Sequence variation in a nanobody designed against a HigA family antitoxin

The target is a HigA family protein from Pseudomonadota, the antidote of a bacterial addiction module, and the sequence used may represent only one domain. Its site is formed by helices and neighbouring loops, with acidic side chains beside aliphatic and aromatic ones.

Target sequence: MLMRAVHPGAVLKDELDELGITPTEFARQIDVPPNRISQIIAGKRAVTGDTALRFGHWFGTDPQFWLNLQSAYEIRVATKKAGHEIARLPVRAGAA

The binder is a nanobody of 118 residues, which starts as: QVQLQESGGGLVQAGGSLRLSCAASGSISSFDRTGWYRQAPGKEREFVAAIFSNGILLYADSVKGRFTISRDNAKNTVYLQMNSLKPEDTAVYYCAVAIFSVGITRYWGQGTQVTVSS

Predicted complex (target, then binder):
């Protein structure tokens, strides 16, 4: 079932709040600057491959989980911004 | 739907031990995080301990060194061994799981009372 695309930072914040760990302490445990985590939580910074690996290691989950959230978010944002414009473009002839 | 059933709560004297169990209806290896939370009267629910699917453990500072979380995949059960109990540990203890799928979905048990008398 298709779910709403949310920024991975919102998901991260909810889980850290549930576990009672601060963003600063989480950043320390995964060896990244605290501002990287604060920017991701604020939705101002994307989760990239390196970050997804660190999150996956800490949470014990497939790093792909975090990249899937990021990619879904990017498609949602792009759709809201330019979806109507893109829909007017031609499709490949004979496309299935 | 995931169903969780806690057991093992009770009354114990300070310094004593209890072992809580949480039986799950789904395969416990399919949960990304399984953990224990507690809520004392008049207080907000607080995190106690968690075990992640890769075996990483996390403990609240107030219980480190006294509590141990573990799991038995064959019995589909998660345990919380509570040693050196203090009156401050008195609370309803809840088992909870998280599934990291499209987002994070969480399920909660009904809770089991732990009372530590001084």
């Amino acid at each position: 079932m298709l779910m709403r695309a949310v920024h991975p930072g919102a998901v991260l914040k909810d889980e850290l709040d549930e576990l009672g760990i601060t963003p600063t302490e989480f950043a320390r445990q995964i060896d990244v600057p605290p501002n990287r985590i604060s920017q991701i939580i604020a939705g101002k910074r994307a989760v990239t491959g390196d970050t997804a690996l660190r999150f996956g290691h800490w949470f014990g989950t497939d790093p792909q989980f975090w990249l899937n959230l990021q990619s879904a978010y990017e498609i949602r944002v792009a759709t809201k911004k330019a979806g109507h414009e893109i829909a007017r473009l031609p499709v490949r002839a004979g496309a299935a | 739907q995931v169903q969780l059933q806690e057991s093992g709560g009770g009354l114990v004297q300070a310094g004593g031990s209890l072992r809580l169990s949480c039986a799950a209806s789904g395969s416990i290896s399919s949960f990304d995080r399984t953990g224990w939370y507690r809520q004392a009267p008049g207080k907000e629910r607080e995190f106690v301990a968690a075990i992640f699917s890769n075996g990483i453990l996390l403990y609240a500072d107030s219980v480190k060194g006294r509590f141990t979380i573990s799991r038995d995949n064959a019995k589909n059960t998660v345990y919380l061994q509570m040693n050196s109990l203090k009156p401050e540990d008195t609370a309803v203890y809840y088992c909870a799981v998280a599934i990291f799928s499209v987002g994070i979905t969480r399920y909660w048990g009904q809770g089991t009372q732990v009372t530590v008398s001084s």

Both chains are numbered sequentially, without an antibody numbering scheme. All structures and effects on binding are computed predictions rather than measurements. Each trial mutates the parent sequence, meaning the best design so far. Mutated residues always belong to the binder, and the residues they contact belong to the target.

The first trial is D32N+S53Q. In CDR1, D32 rests against T61, while S53 in CDR2 forms a hydrogen bond to the backbone of G60. Versus the starting sequence, the variant is predicted to bind better, and it becomes the parent. N32 stays against T61, and Q53 only grazes G60. The contacts do not explain the gain, although removing a negative charge may suit an acidic site.

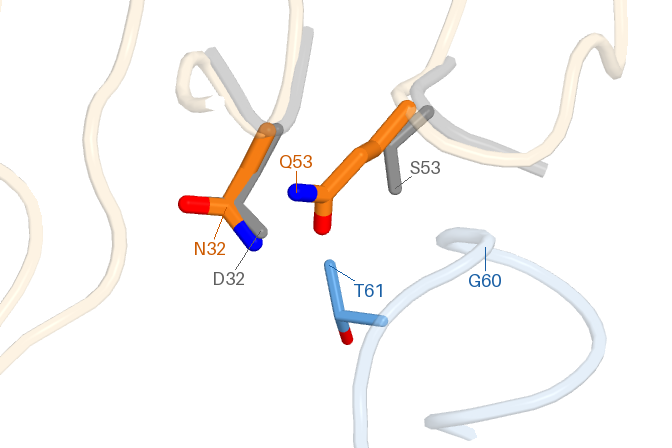
D32N+S53Q beside target G60 and T61, with old side chains in gray, new ones in orange and target residues in blue. Throughout, dashed lines are the polar contacts of just the one model drawn; the text goes by what most predictions agree on, which may be fewer bonds.

In R33L+N54L, leucines replace R33, which forms a salt bridge with E15 and lies against L19, and N54, which contacts G60. Relative to the parent sequence, the pair weakens the predicted association and is discarded. The variant cannot be placed reliably on the target. Leucine cannot pair with a glutamate, which is a plausible cause, but either mutation could contribute.

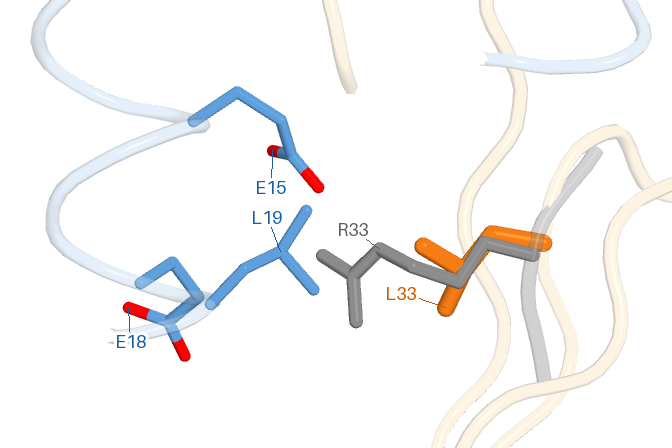
R33L with target E15, E18 and L19.

I56K+I104V alters I56, which skims H57, W58 and G60, and the CDR3 residue I104, which lies against V11 and E15. The pair amounts to a large upgrade to predicted binding and is carried forward. K56 settles against W58, and V104 retains E15. Binder F52 also gains W58, and the hydrogen bond from framework Y37 moves from the backbone of E18 to its side chain. A lysine lying along a tryptophan ring may account for part of the gain.

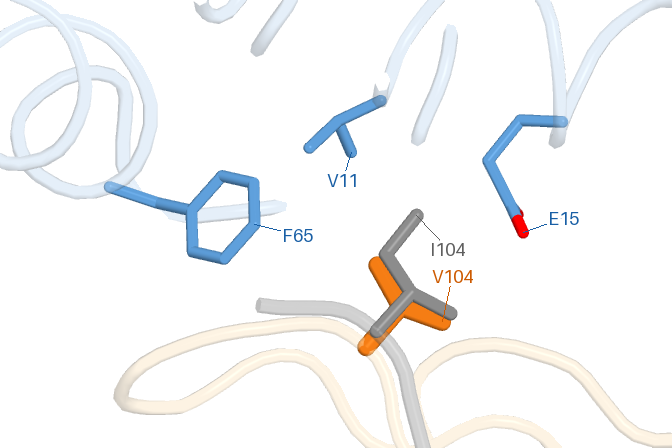
I104V with target V11, E15 and F65.

F52M+F100V replaces two aromatic residues: F52 in CDR2, which contacts W58 and F59, and F100 in CDR3, which contacts E15, F59, T61 and F65. Versus the parent sequence, the variant is predicted to bind far worse and is dropped. M52 keeps only F59 and V100 only F65, while binder L58 loses I21. The rings probably fill this hydrophobic surface better, and a new salt bridge from binder R33 to E18 does not compensate.

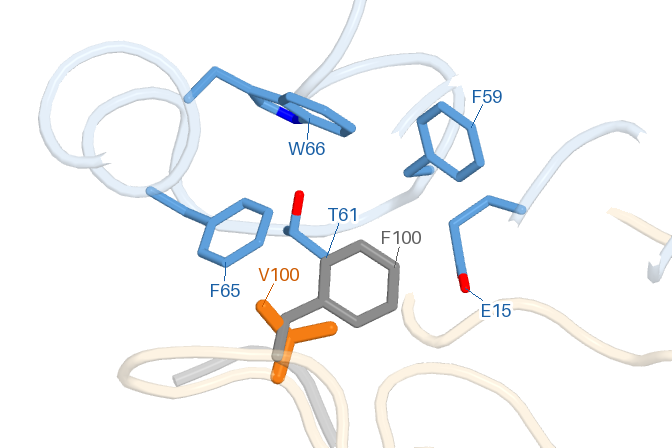
F100V with target E15, F59, T61, F65 and W66.

Q53S+G103T changes two residues with marginal contacts, Q53 near G60 and G103 near F65. Relative to the parent sequence, it strengthens the modelled association, and both mutations are kept. The restored serine recovers its hydrogen bond to the G60 backbone, whereas T103 still only brushes F65. That bond is the likelier explanation, since a short hydroxyl side chain seems to fit the distance better than glutamine.

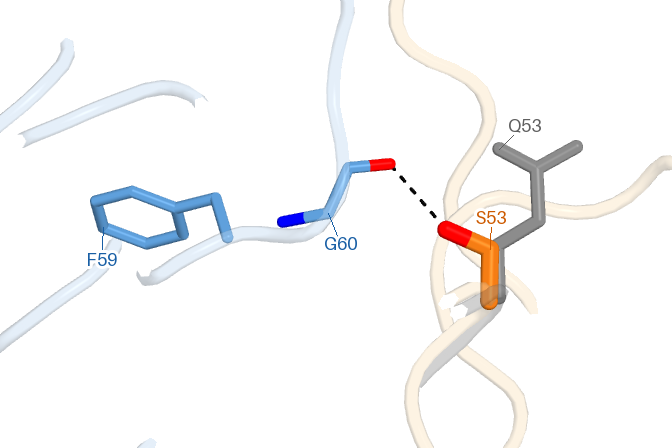
Q53S beside target F59 and G60.

The next trial is K56L+F100M. By now K56 both lies against W58 and hydrogen bonds to its backbone, and F100 reaches E15, F59, T61, F65 and W66. The result is a downgrade to predicted binding, so the parent stands. L56 has no lasting contact, and M100 keeps the three aromatic partners but loses E15 and T61. Both the missing hydrogen bond donor and the missing ring may matter.

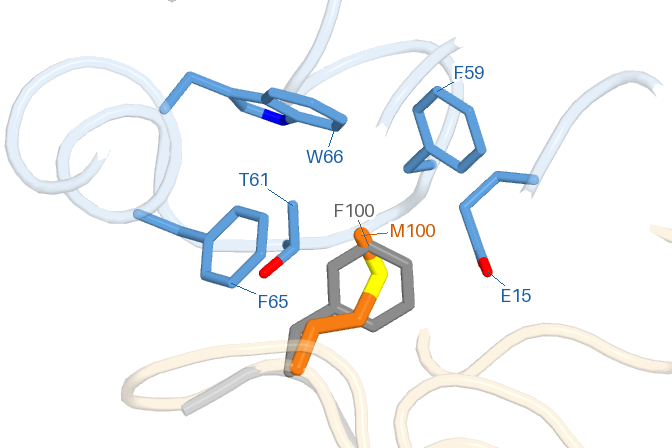
F100M with target E15, F59, T61, F65 and W66.

I99R+R106K modifies CDR3 at I99, which has no stable target contact, and R106, which forms salt bridges with E15 and E18 and presses against the latter. Versus the parent sequence, the variant is expected to bind better and is adopted. K106 keeps both bridges and R99 finds no steady partner, while binder F100 loses F59 and V104 loosens from E15. These contacts do not account for the improvement, though added positive charge may attract the acidic site from a distance.

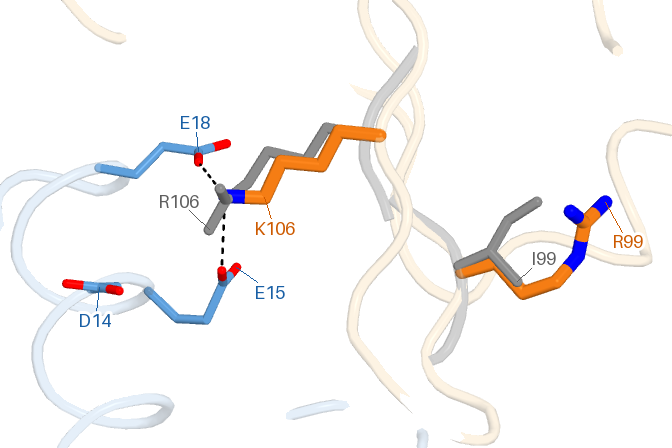
I99R+R106K with target D14, E15 and E18.

R33K+T103S makes two conservative changes. R33 now bridges E15 and E18 and rests on L19, and T103 grazes M3 and F65. Relative to the parent sequence, the computed association weakens, and neither mutation is kept. K33 preserves both salt bridges but loses L19, and S103 only skims F65. Binder F52 also loses W58, and F100 loses W66. Charge alone may be insufficient at position 33, where arginine also supplies packing.

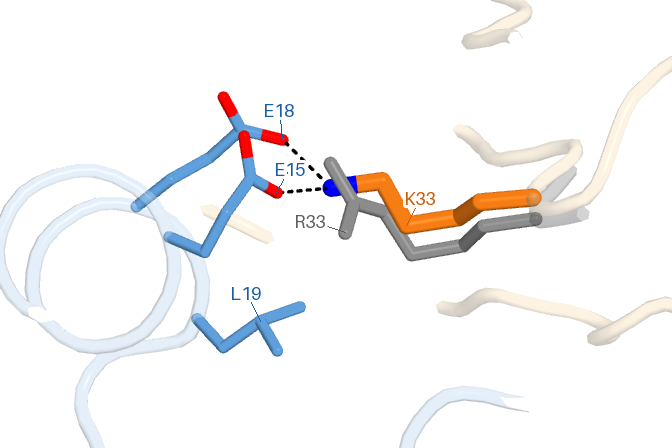
R33K with target E15, E18 and L19.

K56R+S101G replaces K56, which engages W58 through packing and a backbone hydrogen bond, and S101, at the edge of F65. The pair is about neutral for predicted binding, and the parent is retained. R56 reproduces both lysine contacts, G101 remains marginal, and binder V104 gains contact with F65. Position 56 appears to accept either long, basic side chain.

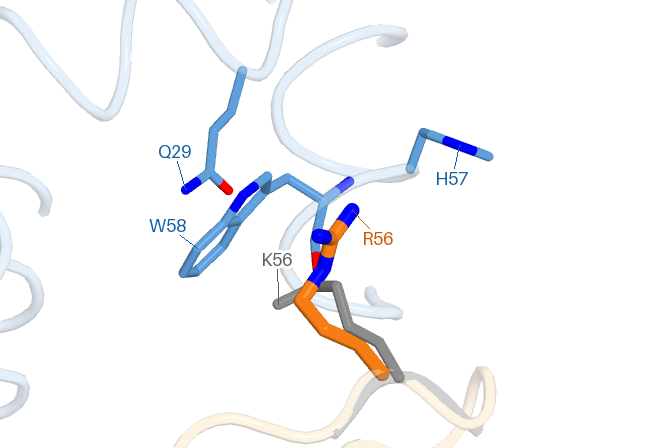
K56R with target Q29, H57 and W58.

R33K+L58I revisits the arginine that contacts E15, E18 and L19, together with L58 in CDR2, which lies against L19 and I21. Versus the parent sequence, the variant is modelled to bind worse and is set aside. K33 again keeps its bridges and loses L19. I58 adds W58, but binder F52 loses it, and the hydrogen bond to its backbone passes from binder K56 to N54. The repeated result points toward R33K, although that mutation is never tested alone.

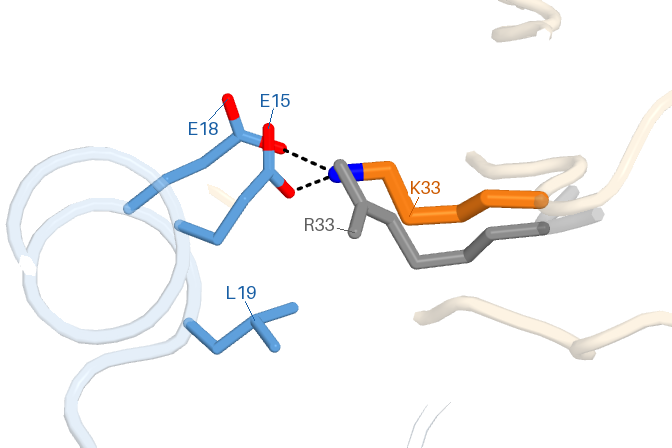
R33K beside target E15, E18 and L19.

N32I+R33Q alters adjacent CDR1 residues. N32 hydrogen bonds to the G60 backbone and touches T61, while R33 holds both glutamates and L19. Relative to the parent sequence, the pair greatly weakens the predicted association and is rejected. I32 contacts G60 and T61 without the hydrogen bond, and Q33 scarcely reaches E15 and L19. The lost salt bridges and hydrogen bond probably outweigh the packing that CDR3 gains.

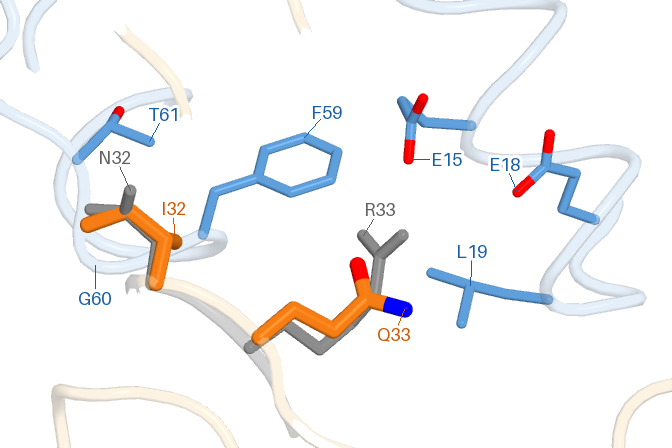
N32I+R33Q with target E15, E18, L19, G60 and T61.

R33P+S101L exchanges the same bridging arginine and the serine that brushes F65. This is a large downgrade to computed binding, and the parent is unchanged. No dependable model of the complex emerges, so the new contacts are unknown. Proline removes the charge and may distort CDR1, though a contribution from the bulkier L101 cannot be excluded.

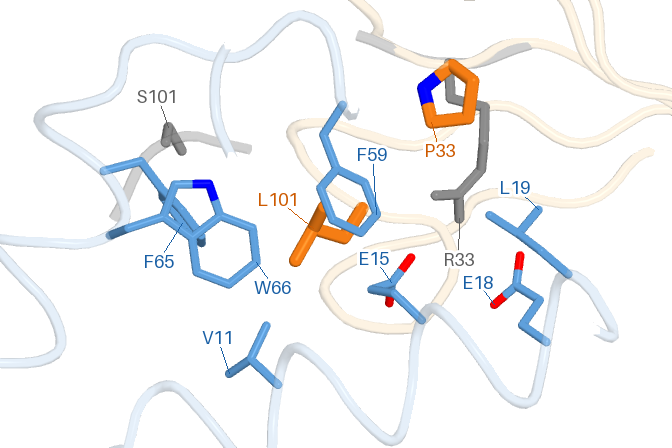
R33P+S101L laid onto the pose of the parent, with target residues including E15, E18, L19 and F65.

N32M+S101D replaces N32, with its hydrogen bond to G60 and contact with T61, and again S101 near F65. Versus the parent sequence, the variant is predicted to bind worse and is not kept. M32 lies against F59 and T61 but lacks the bond, D101 stays peripheral, and binder F100 regains F59. The cost may come from the lost bond, from placing a carboxylate near an acidic site, or from both.

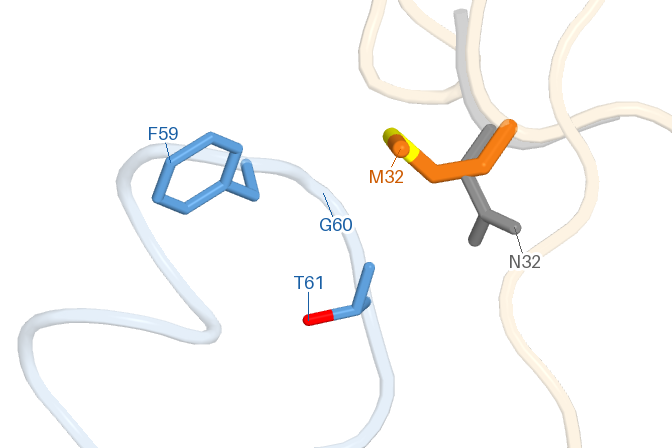
N32M with target F59, G60 and T61.

T103G+V104I returns two CDR3 positions to their starting residues. In the parent, T103 grazes M3 and F65, and V104 grazes V11, E15 and F65. Relative to that sequence, the predicted association is essentially unaltered, and the parent stays. G103 remains marginal and I104 sits against E15 and F65, while binder F100 loses W66. Unless the two effects cancel, this suggests that the earlier gains owe more to I56K and Q53S than to their accompanying mutations.

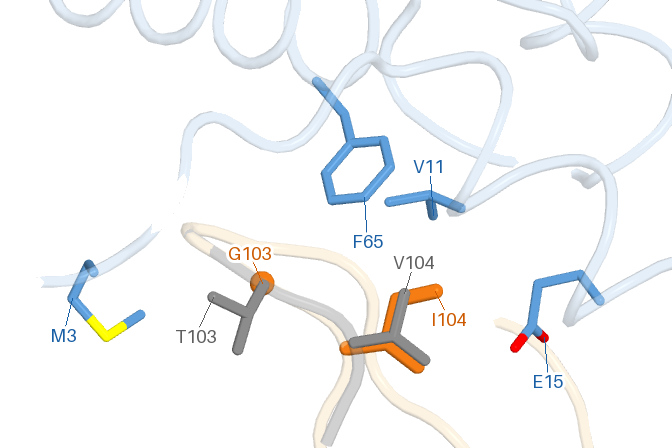
T103G+V104I with target M3, V11, E15 and F65.

N32I+F52W changes the asparagine that contacts G60 and T61 and the phenylalanine that rests on W58 and F59. The pair represents a large downgrade to modelled binding and is discarded. I32 keeps both partners without hydrogen bonding, and W52 adds L19 and a bond to the F59 backbone. However, binder S53 loses its bond to G60, and N54 loses both its bond to the H57 backbone and its contact with G60. The larger ring may displace CDR2, although N32I also features in another large loss.

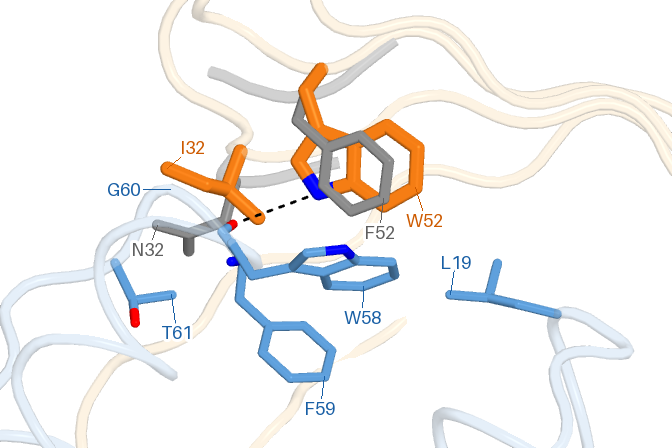
N32I+F52W with target L19, W58, F59, G60 and T61.

R33T+F52I introduces branched side chains in place of R33, on E15, E18 and L19, and F52, on W58 and F59. Versus the parent sequence, the variant is expected to bind far worse and is dropped. Its position on the target is uncertain. Presumably threonine cannot replace the ion pairs, and isoleucine covers the aromatic surface less well than a flat ring.

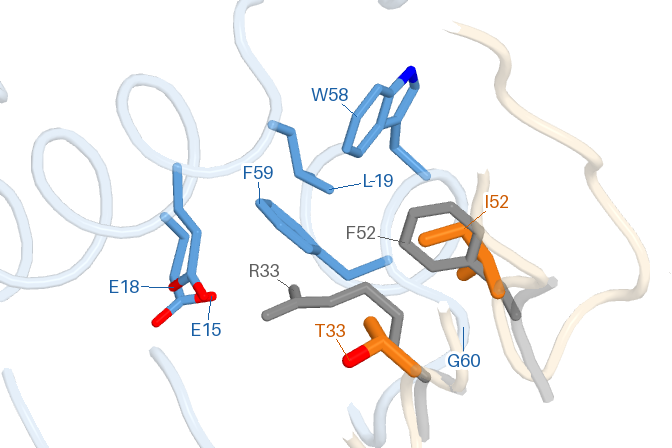
R33T+F52I with target E15, E18, L19, W58 and F59.

L58I+F100H alters L58, which contacts L19 and I21, and F100, which contacts E15, T61, F65 and W66. Relative to the parent sequence, the pair sharply weakens the computed association and is rejected. The complex cannot be modelled with confidence. Because L58I is compatible with a defined pose in an earlier trial, the likelier cause is the smaller, more polar histidine among the target's aromatic residues.

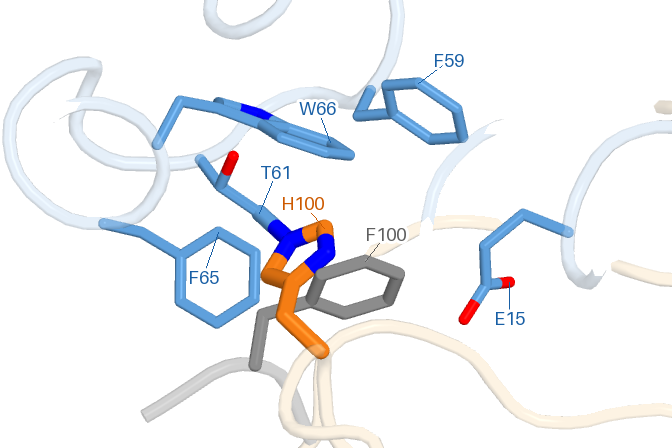
F100H with target E15, F59, T61, F65 and W66.

The best design overall comes from the seventh trial and carries D32N+I56K+I99R+G103T+I104V+R106K. It is predicted to bind far better than the starting sequence, with a confidently modelled interface.

Final sequence: QVQLQESGGGLVQAGGSLRLSCAASGSISSFNRTGWYRQAPGKEREFVAAIFSNGKLLYADSVKGRFTISRDNAKNTVYLQMNSLKPEDTAVYYCAVARFSVTVTKYWGQGTQVTVSS

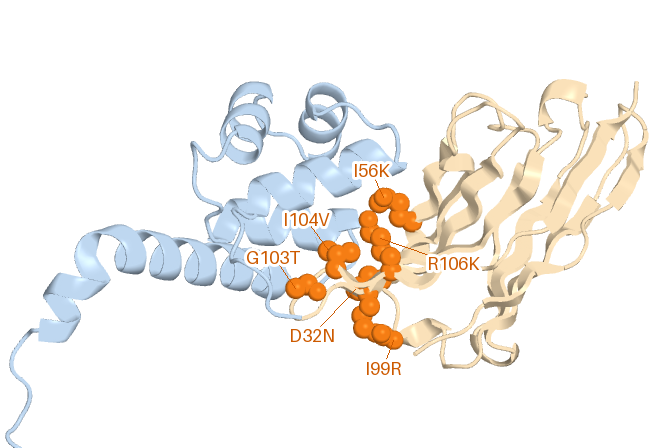
The whole final complex, with the target in pale blue, the binder in pale orange and side chains that differ from the start as orange spheres.

The predictions favor a binder that meets target E15 and E18 with positive charge, through arginine at position 33, which also covers L19, and a basic residue at 106, supported by a hydrogen bond from Y37 to E18. For the hydrophobic surface they favor phenylalanine at 52, against W58 and F59, and at 100, against F65 and W66, with binder F47 on L19 and L58 on L19 and I21. The target backbone from H57 to G60 is best served by hydrogen bond donors, namely binder N32, S53, N54 and either lysine or arginine at 56.

Binder positions 101, 103 and 104 appear to tolerate modest changes. The predictions disfavor replacing R33, even with lysine, exchanging either F52 or F100, placing hydrophobic residues at 32 or 56, and possibly adding negative charge. Because every trial pairs two mutations, these preferences for single positions remain inferences.